# Editing a minibinder against a ribosomal subunit interface protein

The target was the ribosomal subunit interface protein from Planctomycetia.

Target sequence: MQVKVSARHGHLGDDIQSQLKEKGEKLLHFFNRLTMIEVTVDLHKTPSGKLKVEILATAEHKHEFVATDEDGDVLTAFNKAVAHIKQQITHYKEKIQDHRRDPDHGGNNLRGGQ

Starting binder sequence: SEEAELSVDRVGMALFDLETGAPAGLMSEAEIDAAMRMLRRGLARIRAGGEEEGEEELSEEEIEFLSKFSLEELKELLRKAKEAREKARAARQ

Here is the predicted structure of the unmutated complex.
């Protein structure tokens, strides 16, 4: 699996790093065209005491989705950043589907009756 | 009108939320229902060994997506989706 978890300004505990890696692997598993997930945790807390998490999700056509969010809990910050990734993926797929209005390859779309 | 058809991407996002328990992603009842329909049809197709051809409402994209999961994963996802639907309906009443 192409999941990388790293930290800035410190070290993630093994348990948190393993949990983030597992969640990243699930993200790849549920989204067809993603090829790599990179999670970066900045352990240098913000003035409000929060930790920032950045997610870089790479798609097969070299398209990248980048999101950042923060929370006092790193797993919560990760989940917030994932929500942003989901929105970007949805928007990107709608853009690609508009380009695929060519009807000559209808064989890839099974619509039930003919 | 019936429930809206949702793309594989929307279903995948809903299933990811179910698997991870992400609190920031509140799934709609329509998303849960679409996921359950896709999972049930996928399970039926697997159990029939692809023999259930009369119900080819699964698109090629849906089949490709579902084939990434084992039988046990699909069963677990369906169980979680049923629980989420019941919670969503209870909250609306």
């Amino acid at each position: 699996m192409q999941v990388k978890v790293s930290a800035r300004h410190g070290h993630l505990g093994d348990d948190i790093q393993s949990q983030l890696k597992e969640k990243g692997e699930k993200l790849l598993h549920f989204f067809n065209r993603l090829t790599m997930i990179e999670v970066t945790v900045d352990l240098h807390k913000t003035p409000s005491g929060k930790l920032k998490v950045e997610i870089l999700a790479t798609a097969e056509h070299k398209h990248e989705f980048v999101a950042t969010d923060e929370d006092g809990d790193v797993l919560t910050a990760f989940n917030k950043a994932v929500a942003h990734i989901k929105q970007q993926i949805t928007h990107y797929k709608e853009k690609i589907q508009d380009h695929r209005r060519d009807p000559d390859h209808g064989g890839n779309n099974l619509r039930g009756g003919q | 009108s019936e429930e809206a058809e949702l793309s594989v991407d929307r279903v995948g996002m809903a299933l990811f939320d179910l698997e991870t328990g992400a609190p920031a992603g509140l799934m709609s009842e329509a998303e849960i229902d679409a996921a359950m329909r896709m999972l049930r049809r996928g399970l039926a197709r697997i159990r029939a060994g692809g023999e259930e051809e009369g119900e080819e409402e699964l698109s090629e994209e849906e089949i490709e997506f579902l084939s990434k999961f084992s039988l046990e994963e699909l069963k677990e996802l369906l169980r979680k989706a049923k629980e989420a639907r019941e919670k969503a309906r209870a909250a609306r009443q």

All structures and binding changes described here were predicted computationally, not measured.

## Step 1: L15V/K68H

L15V/K68H was expected to reduce affinity relative to the starting design, which remained the template, the design on which the next edits were made. Binder L15 in helix 1 had rested against target F30, while binder K68 in helix 3 had hydrogen-bonded to target H29 and N32. The variant could not be placed reliably on the target. Both replacements were shorter and may have fallen short of these partners.

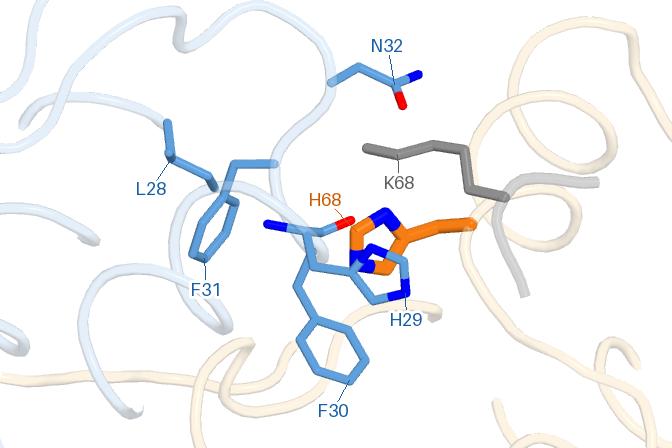
K68H overlaid on the template's pose near target H29, F30 and N32, with the old side chain gray, the new one orange and target residues blue. Each close-up shows one of several predicted models, with close polar atoms joined by dashes; the description keeps to bonds found in a majority of the models.

## Step 2: D9Q/L77Y

Predicted affinity was essentially unchanged by D9Q/L77Y, and the template stayed. Binder D9 in helix 1 had formed a salt bridge with target K93, and binder L77 in helix 4 had touched target F30. Glutamine removed the charge and tyrosine added bulk, but the variant's placement was too uncertain to show how either was accommodated.

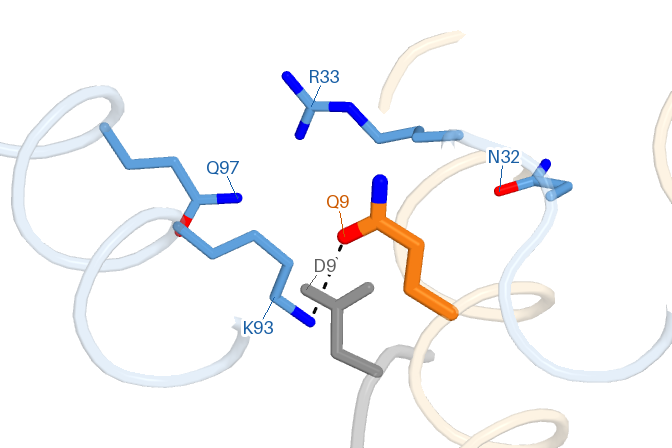
D9Q with target N32, R33, K93 and Q97.

## Step 3: L15I/K68H

L15I/K68H was expected to reduce affinity and was set aside. No dependable binding arrangement emerged. Isoleucine kept leucine's size but branched closer to the backbone, which may have fitted target F30 less well. Because K68H also appeared in step 1, disrupted hydrogen bonding to target H29 and N32 was a plausible common cause, although that edit was never tested alone.

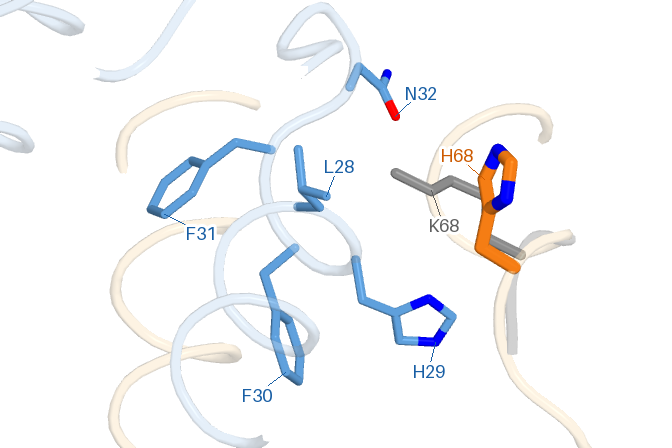
K68H overlaid on the template's pose beside target L28 through N32.

## Step 4: R10E

R10E was expected to enhance affinity, and the variant became the template. Neither side chain at this helix 1 position made a lasting target contact. Elsewhere, binder D9 switched its salt bridge from target K93 to R33, and binder E73 in helix 4 gained a hydrogen bond to target H29. The benefit seemed indirect, perhaps because a more negative helix suited a target face rich in lysine and arginine.

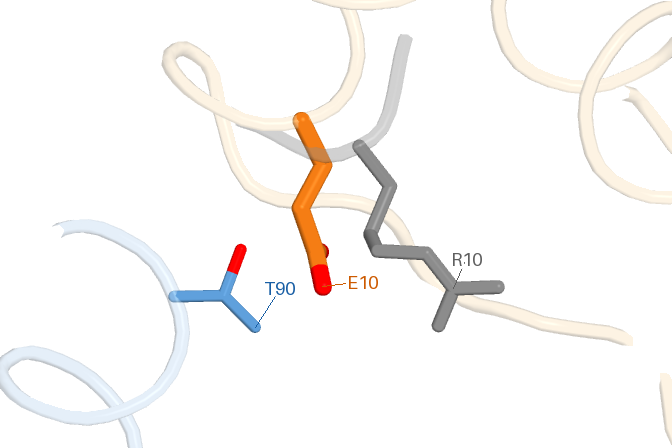
R10E with target T90.

## Step 5: E64S

With E64S, expected affinity held about level, so the edit was not kept. Glutamate and serine at this helix 3 position both only grazed target N32, suggesting that there was little to lose in this template.

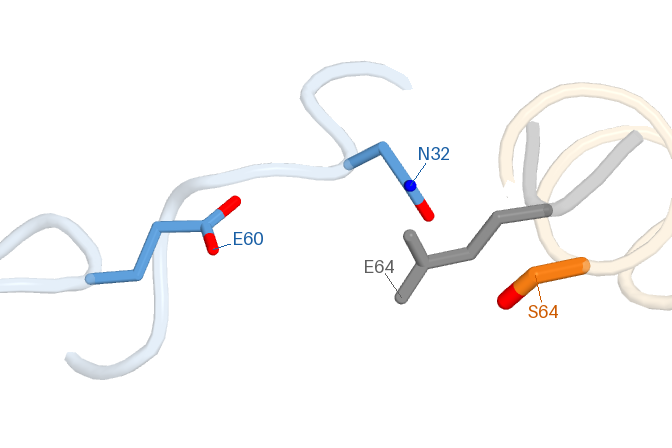
E64S with target N32 and E60.

## Step 6: G12Y/F16T

A large reduction in affinity was expected from G12Y/F16T, which was discarded. In helix 1, binder F16 had nestled among target K26, L27, F30 and V82, while binder G12 had lightly brushed target F30 and F31. The variant had no trustworthy placement. Threonine probably left the largely hydrophobic patch underfilled, and tyrosine may have crowded a spot where glycine needed almost no room.

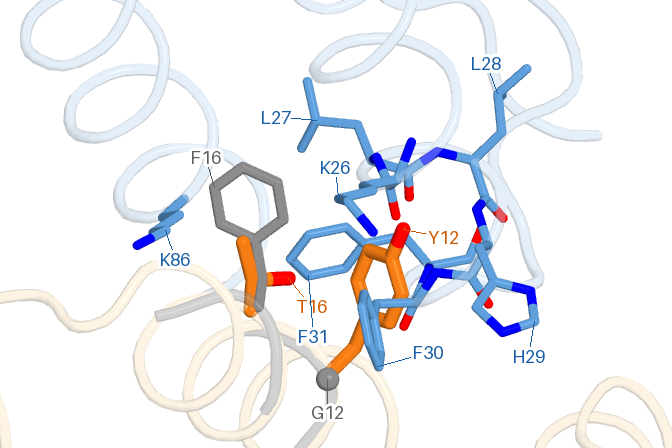
G12Y/F16T overlaid on the template's pose near target K26, L27, F30 and F31.

## Step 7: F16Y

F16Y was expected to enhance affinity and entered the template. Binder Y16 lay against target K26, L27, F30 and V82, just as phenylalanine had. The contacts therefore did not explain the gain, though tyrosine preserved the aromatic ring while adding a hydroxyl that might suit the patch's polar rim.

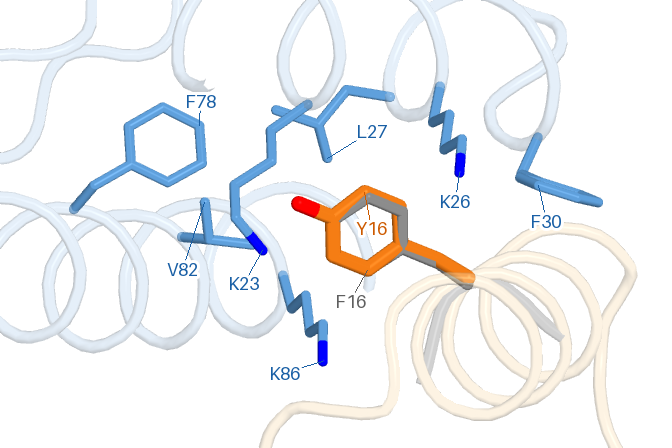
F16Y among target K23, K26, L27, F30, F78 and V82.

## Step 8: F65Q/F69R

F65Q/F69R was expected to reduce affinity sharply, leaving the template as it was. Binder F65 in helix 3 had leaned on target N32, and binder F69 in the following loop had covered target H29 and F30. The new complex could not be modelled with confidence. Losing aromatic packing was a likely cost, as was bringing arginine toward a positive surface, but the effects could not be separated.

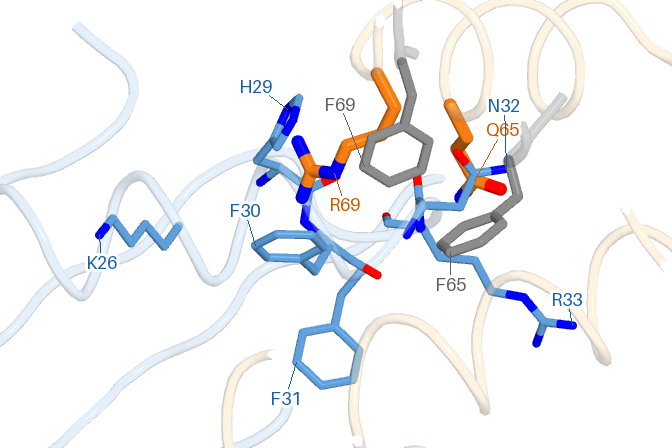
F65Q/F69R overlaid on the template's pose near target H29, F30, N32 and R33.

## Step 9: A24D/L26P

Enhanced affinity was expected for A24D/L26P, and both edits were carried forward. Neither of these binder loop positions had engaged the target consistently. Now binder D24 formed a salt bridge with target K86, and neighboring binder P23 settled against target N79. Binder P26 made no stable contact but may have stiffened the loop. The new charge pair offered an explanation, though neither edit was isolated.

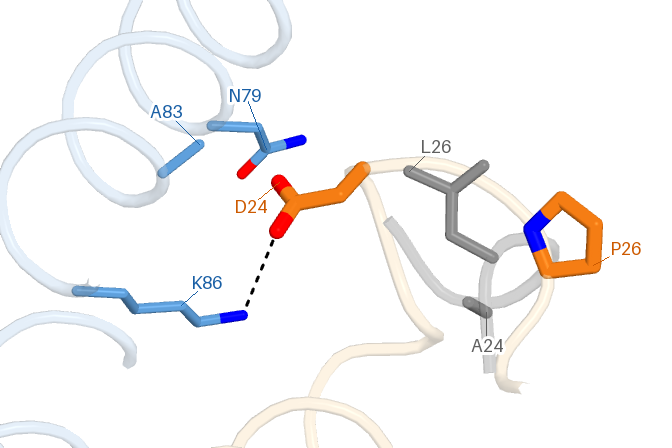
A24D/L26P near target N79, A83 and K86, with the old binder overlaid on the new pose.

## Step 10: S7N/D9T

S7N/D9T was expected to enhance affinity and gave the next template. In helix 1, binder S7 had skimmed target K93, whereas N7 had no regular partner. Binder D9 had packed against target I89, whereas T9 only brushed target N32 and I89.

The new contacts arose nearby: binder E5 gained a hydrogen bond to target N32 and a salt bridge to R33, and binder L6 met target K93, which lost its salt bridge to binder E61. Together the edits may have let the start of helix 1 sit more favorably.

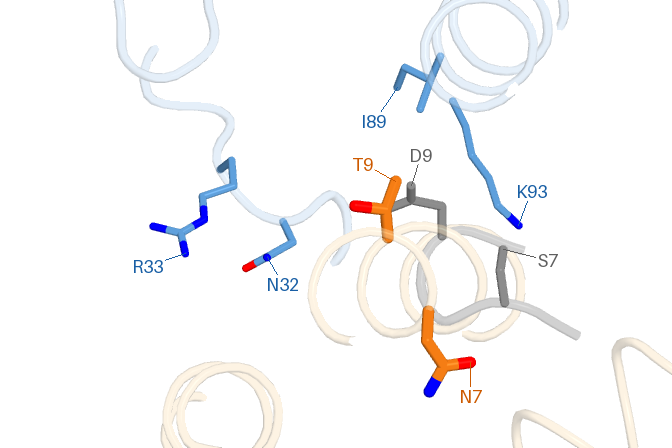
S7N/D9T with target N32, R33, I89 and K93.

## Step 11: T9D/G25I

T9D/G25I was expected to reduce affinity and was not adopted. The restored binder D9 packed against target R33 and I89 and formed salt bridges with R33 and K93; binder E61 also paired with target R33. However, the contacts that binder E5 and L6 had just gained disappeared. Binder loop position 25 still had no steady partner, although replacing glycine could have strained the backbone. New salt bridges thus did not guarantee a better prediction.

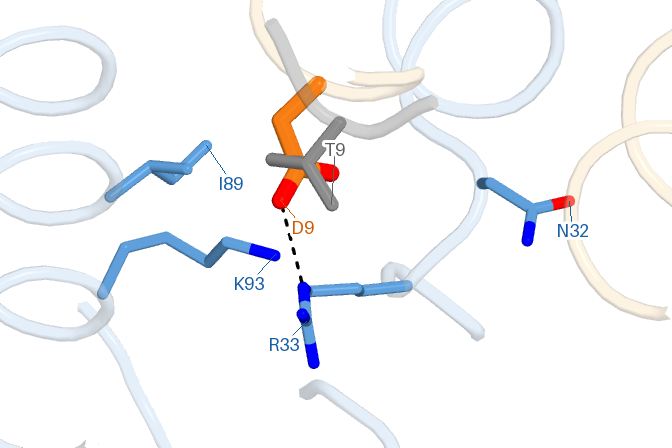
T9D with target N32, R33, I89 and K93.

## Step 12: E2A/L15F

The pair E2A/L15F was expected to enhance affinity, so the template took both edits. Binder E2, at the start of helix 1, had formed a salt bridge with target R100; A2 instead packed against target Q97 and R100. Binder F15 kept leucine's contact with target F30, possibly improving it through a broader aromatic surface, though the credit could not be divided. The gain came even as binder K68 lost its packing against target H29 and binder E10 approached the like-charged target E94.

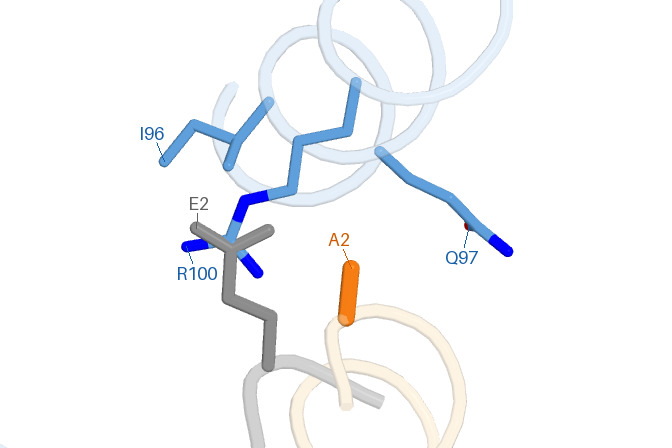
E2A with target I96, Q97 and R100.

## Step 13: E10D

E10D was expected to reduce affinity greatly, and the template kept E10. In place of the glutamate's proximity to target E94, binder D10 made a seemingly attractive salt bridge with target K93. Yet the binder shifted on the target, and binder E64 lost a salt bridge it had by then formed with target R33. The shift, or aspartate's weaker preference for helices, may have outweighed the local attraction.

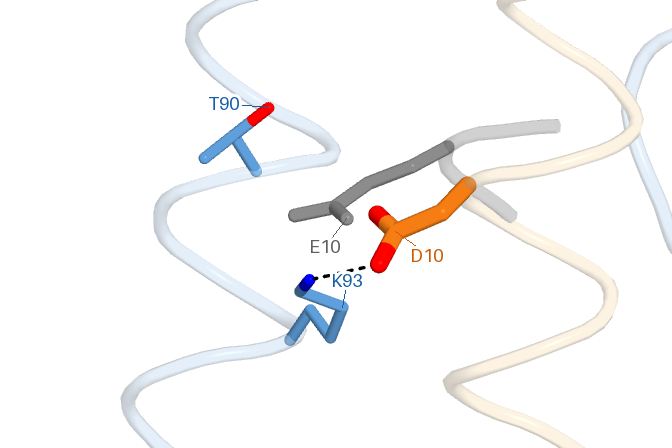
E10D with target T90 and K93.

## Step 14: Y16V

For Y16V, a steep reduction in affinity was expected, and the edit was dropped. Binder Y16 had spanned target K26, L27, F30, F31 and V82, while the valine variant found no convincing placement. This single edit supported the inference from step 6 that a small, branched side chain could not stand in for the ring, even when hydrophobic.

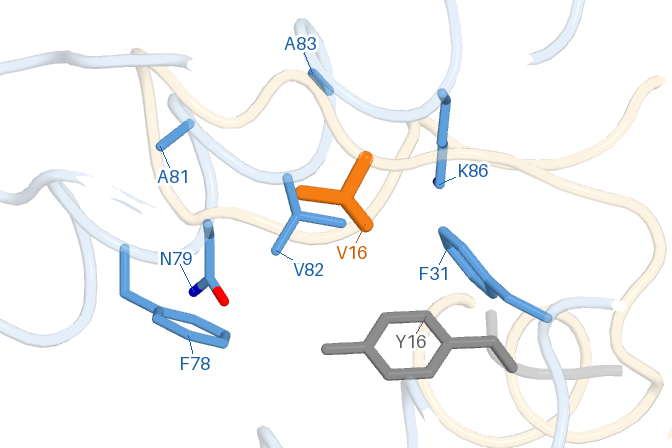
Y16V overlaid on the template's pose near target F31, F78, V82 and K86.

## Step 15: E3L/D24A

E3L/D24A was expected to reduce affinity substantially and was not retained. Binder E3 in helix 1 had only grazed target Q97, but binder D24 had touched target N79 and A83 and paired with K86. The variant's position was unresolved. Loss of the loop's charged anchor seemed the likelier cause, consistent with step 9, although E3L could have contributed.

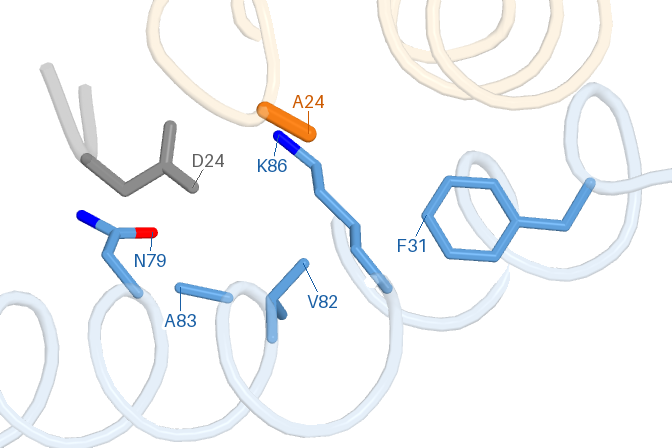
D24A overlaid on the template's pose near target N79, A83 and K86.

## Step 16: E19R/E73M

Affinity was expected to be greatly reduced by E19R/E73M, so the template stood. Binder E19 in helix 1 had lain against target K26 and F30, forming a salt bridge with the lysine. Binder E73 had packed against and hydrogen-bonded to target H29. No reliable complex was obtained, but arginine would plausibly repel target K26, and methionine would poorly replace the hydrogen-bonding carboxylate.

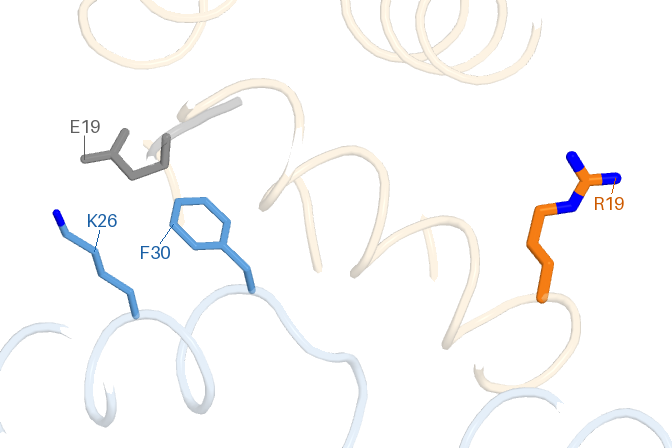
E19R overlaid on the template's pose beside target K26 and F30.

## Step 17: Y16F/E73P

Y16F/E73P was expected to reduce affinity severely and was left behind. The variant's contacts could not be established. Phenylalanine at binder position 16 had occupied the patch around target L27, F30 and V82 in earlier templates, so reversing step 7 probably explained only part of the loss. Proline at binder position 73 removed the group that hydrogen-bonded to target H29 and may also have disturbed helix 4.

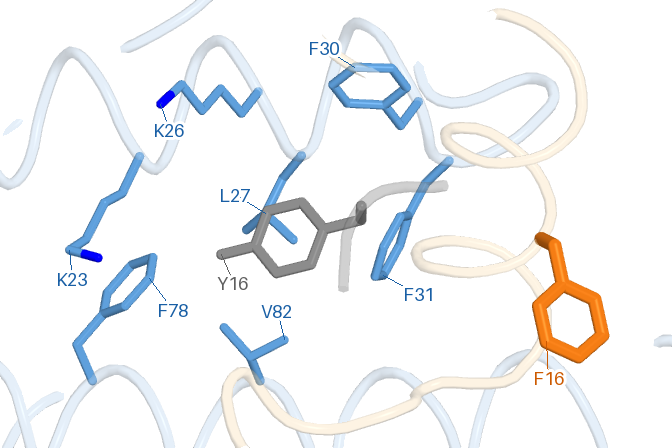
Y16F overlaid on the template's pose among target K26, L27, F30, F31 and V82.

## Step 18: A2L

A2L made no appreciable difference to expected affinity, and the template kept alanine. Binder L2 touched target I96 and R100 instead of Q97 and R100. Binder L6 gained packing against target I96 and Q97, while binder E10 left target E94 to pair with K93. These favorable-looking contacts did not explain the level outcome.

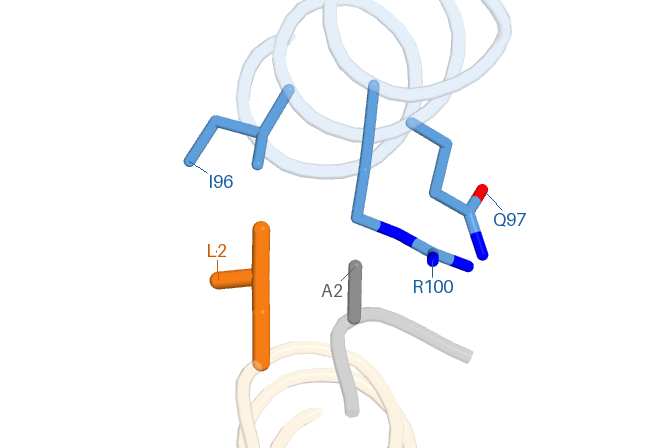
A2L with target I96, Q97 and R100.

## The resulting design and what the target favored

The best design was the template from step 12, carrying E2A/S7N/D9T/R10E/L15F/F16Y/A24D/L26P. Together these edits were expected to enhance affinity greatly over the start, and the interface was modelled with confidence.

Final binder sequence: SAEAELNVTEVGMAFYDLETGAPDGPMSEAEIDAAMRMLRRGLARIRAGGEEEGEEELSEEEIEFLSKFSLEELKELLRKAKEAREKARAARQ

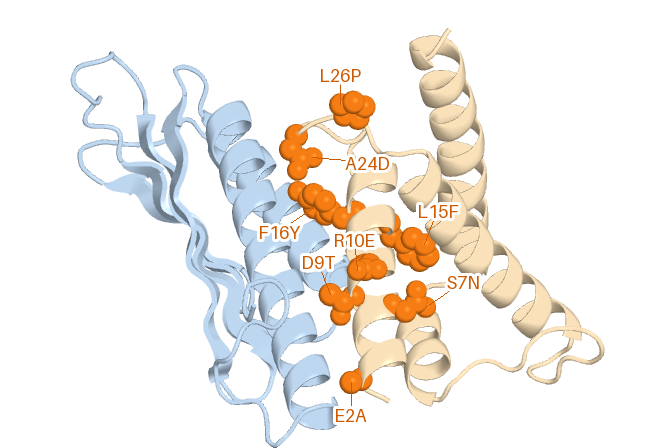
The whole final complex, with the target pale blue, the binder pale orange and side chains that differ from the start as orange spheres.

The predictions favored a hydrophobic center around target F30, contacted by binder F15, Y16, F69 and L77, with binder M13 alongside on target F31, K86 and I89. The clearest preference was for an aromatic ring at binder position 16, where tyrosine surpassed phenylalanine. Support for rings at binder positions 15, 65 and 69 came only from paired edits.

Around that center, the predictions favored acidic side chains facing the target's basic ones: binder E19 with target K26, binder D17 and D24 with target K86, binder E5 with target R33 and K93, and binder E64 with target R33. Binder K68 and E73 supplied hydrogen bonds to target H29. Glutamate was preferred at binder position 10, while position 2 accepted alanine or leucine.

The predictions argued against small branched residues at binder position 16 and aspartate at position 10. With less certainty about individual edits, they also disfavored polar replacements for binder F65 and F69, histidine at position 68, and removal of the acids at positions 19, 24 and 73. An added salt bridge was not favored when it came at the expense of established contacts elsewhere.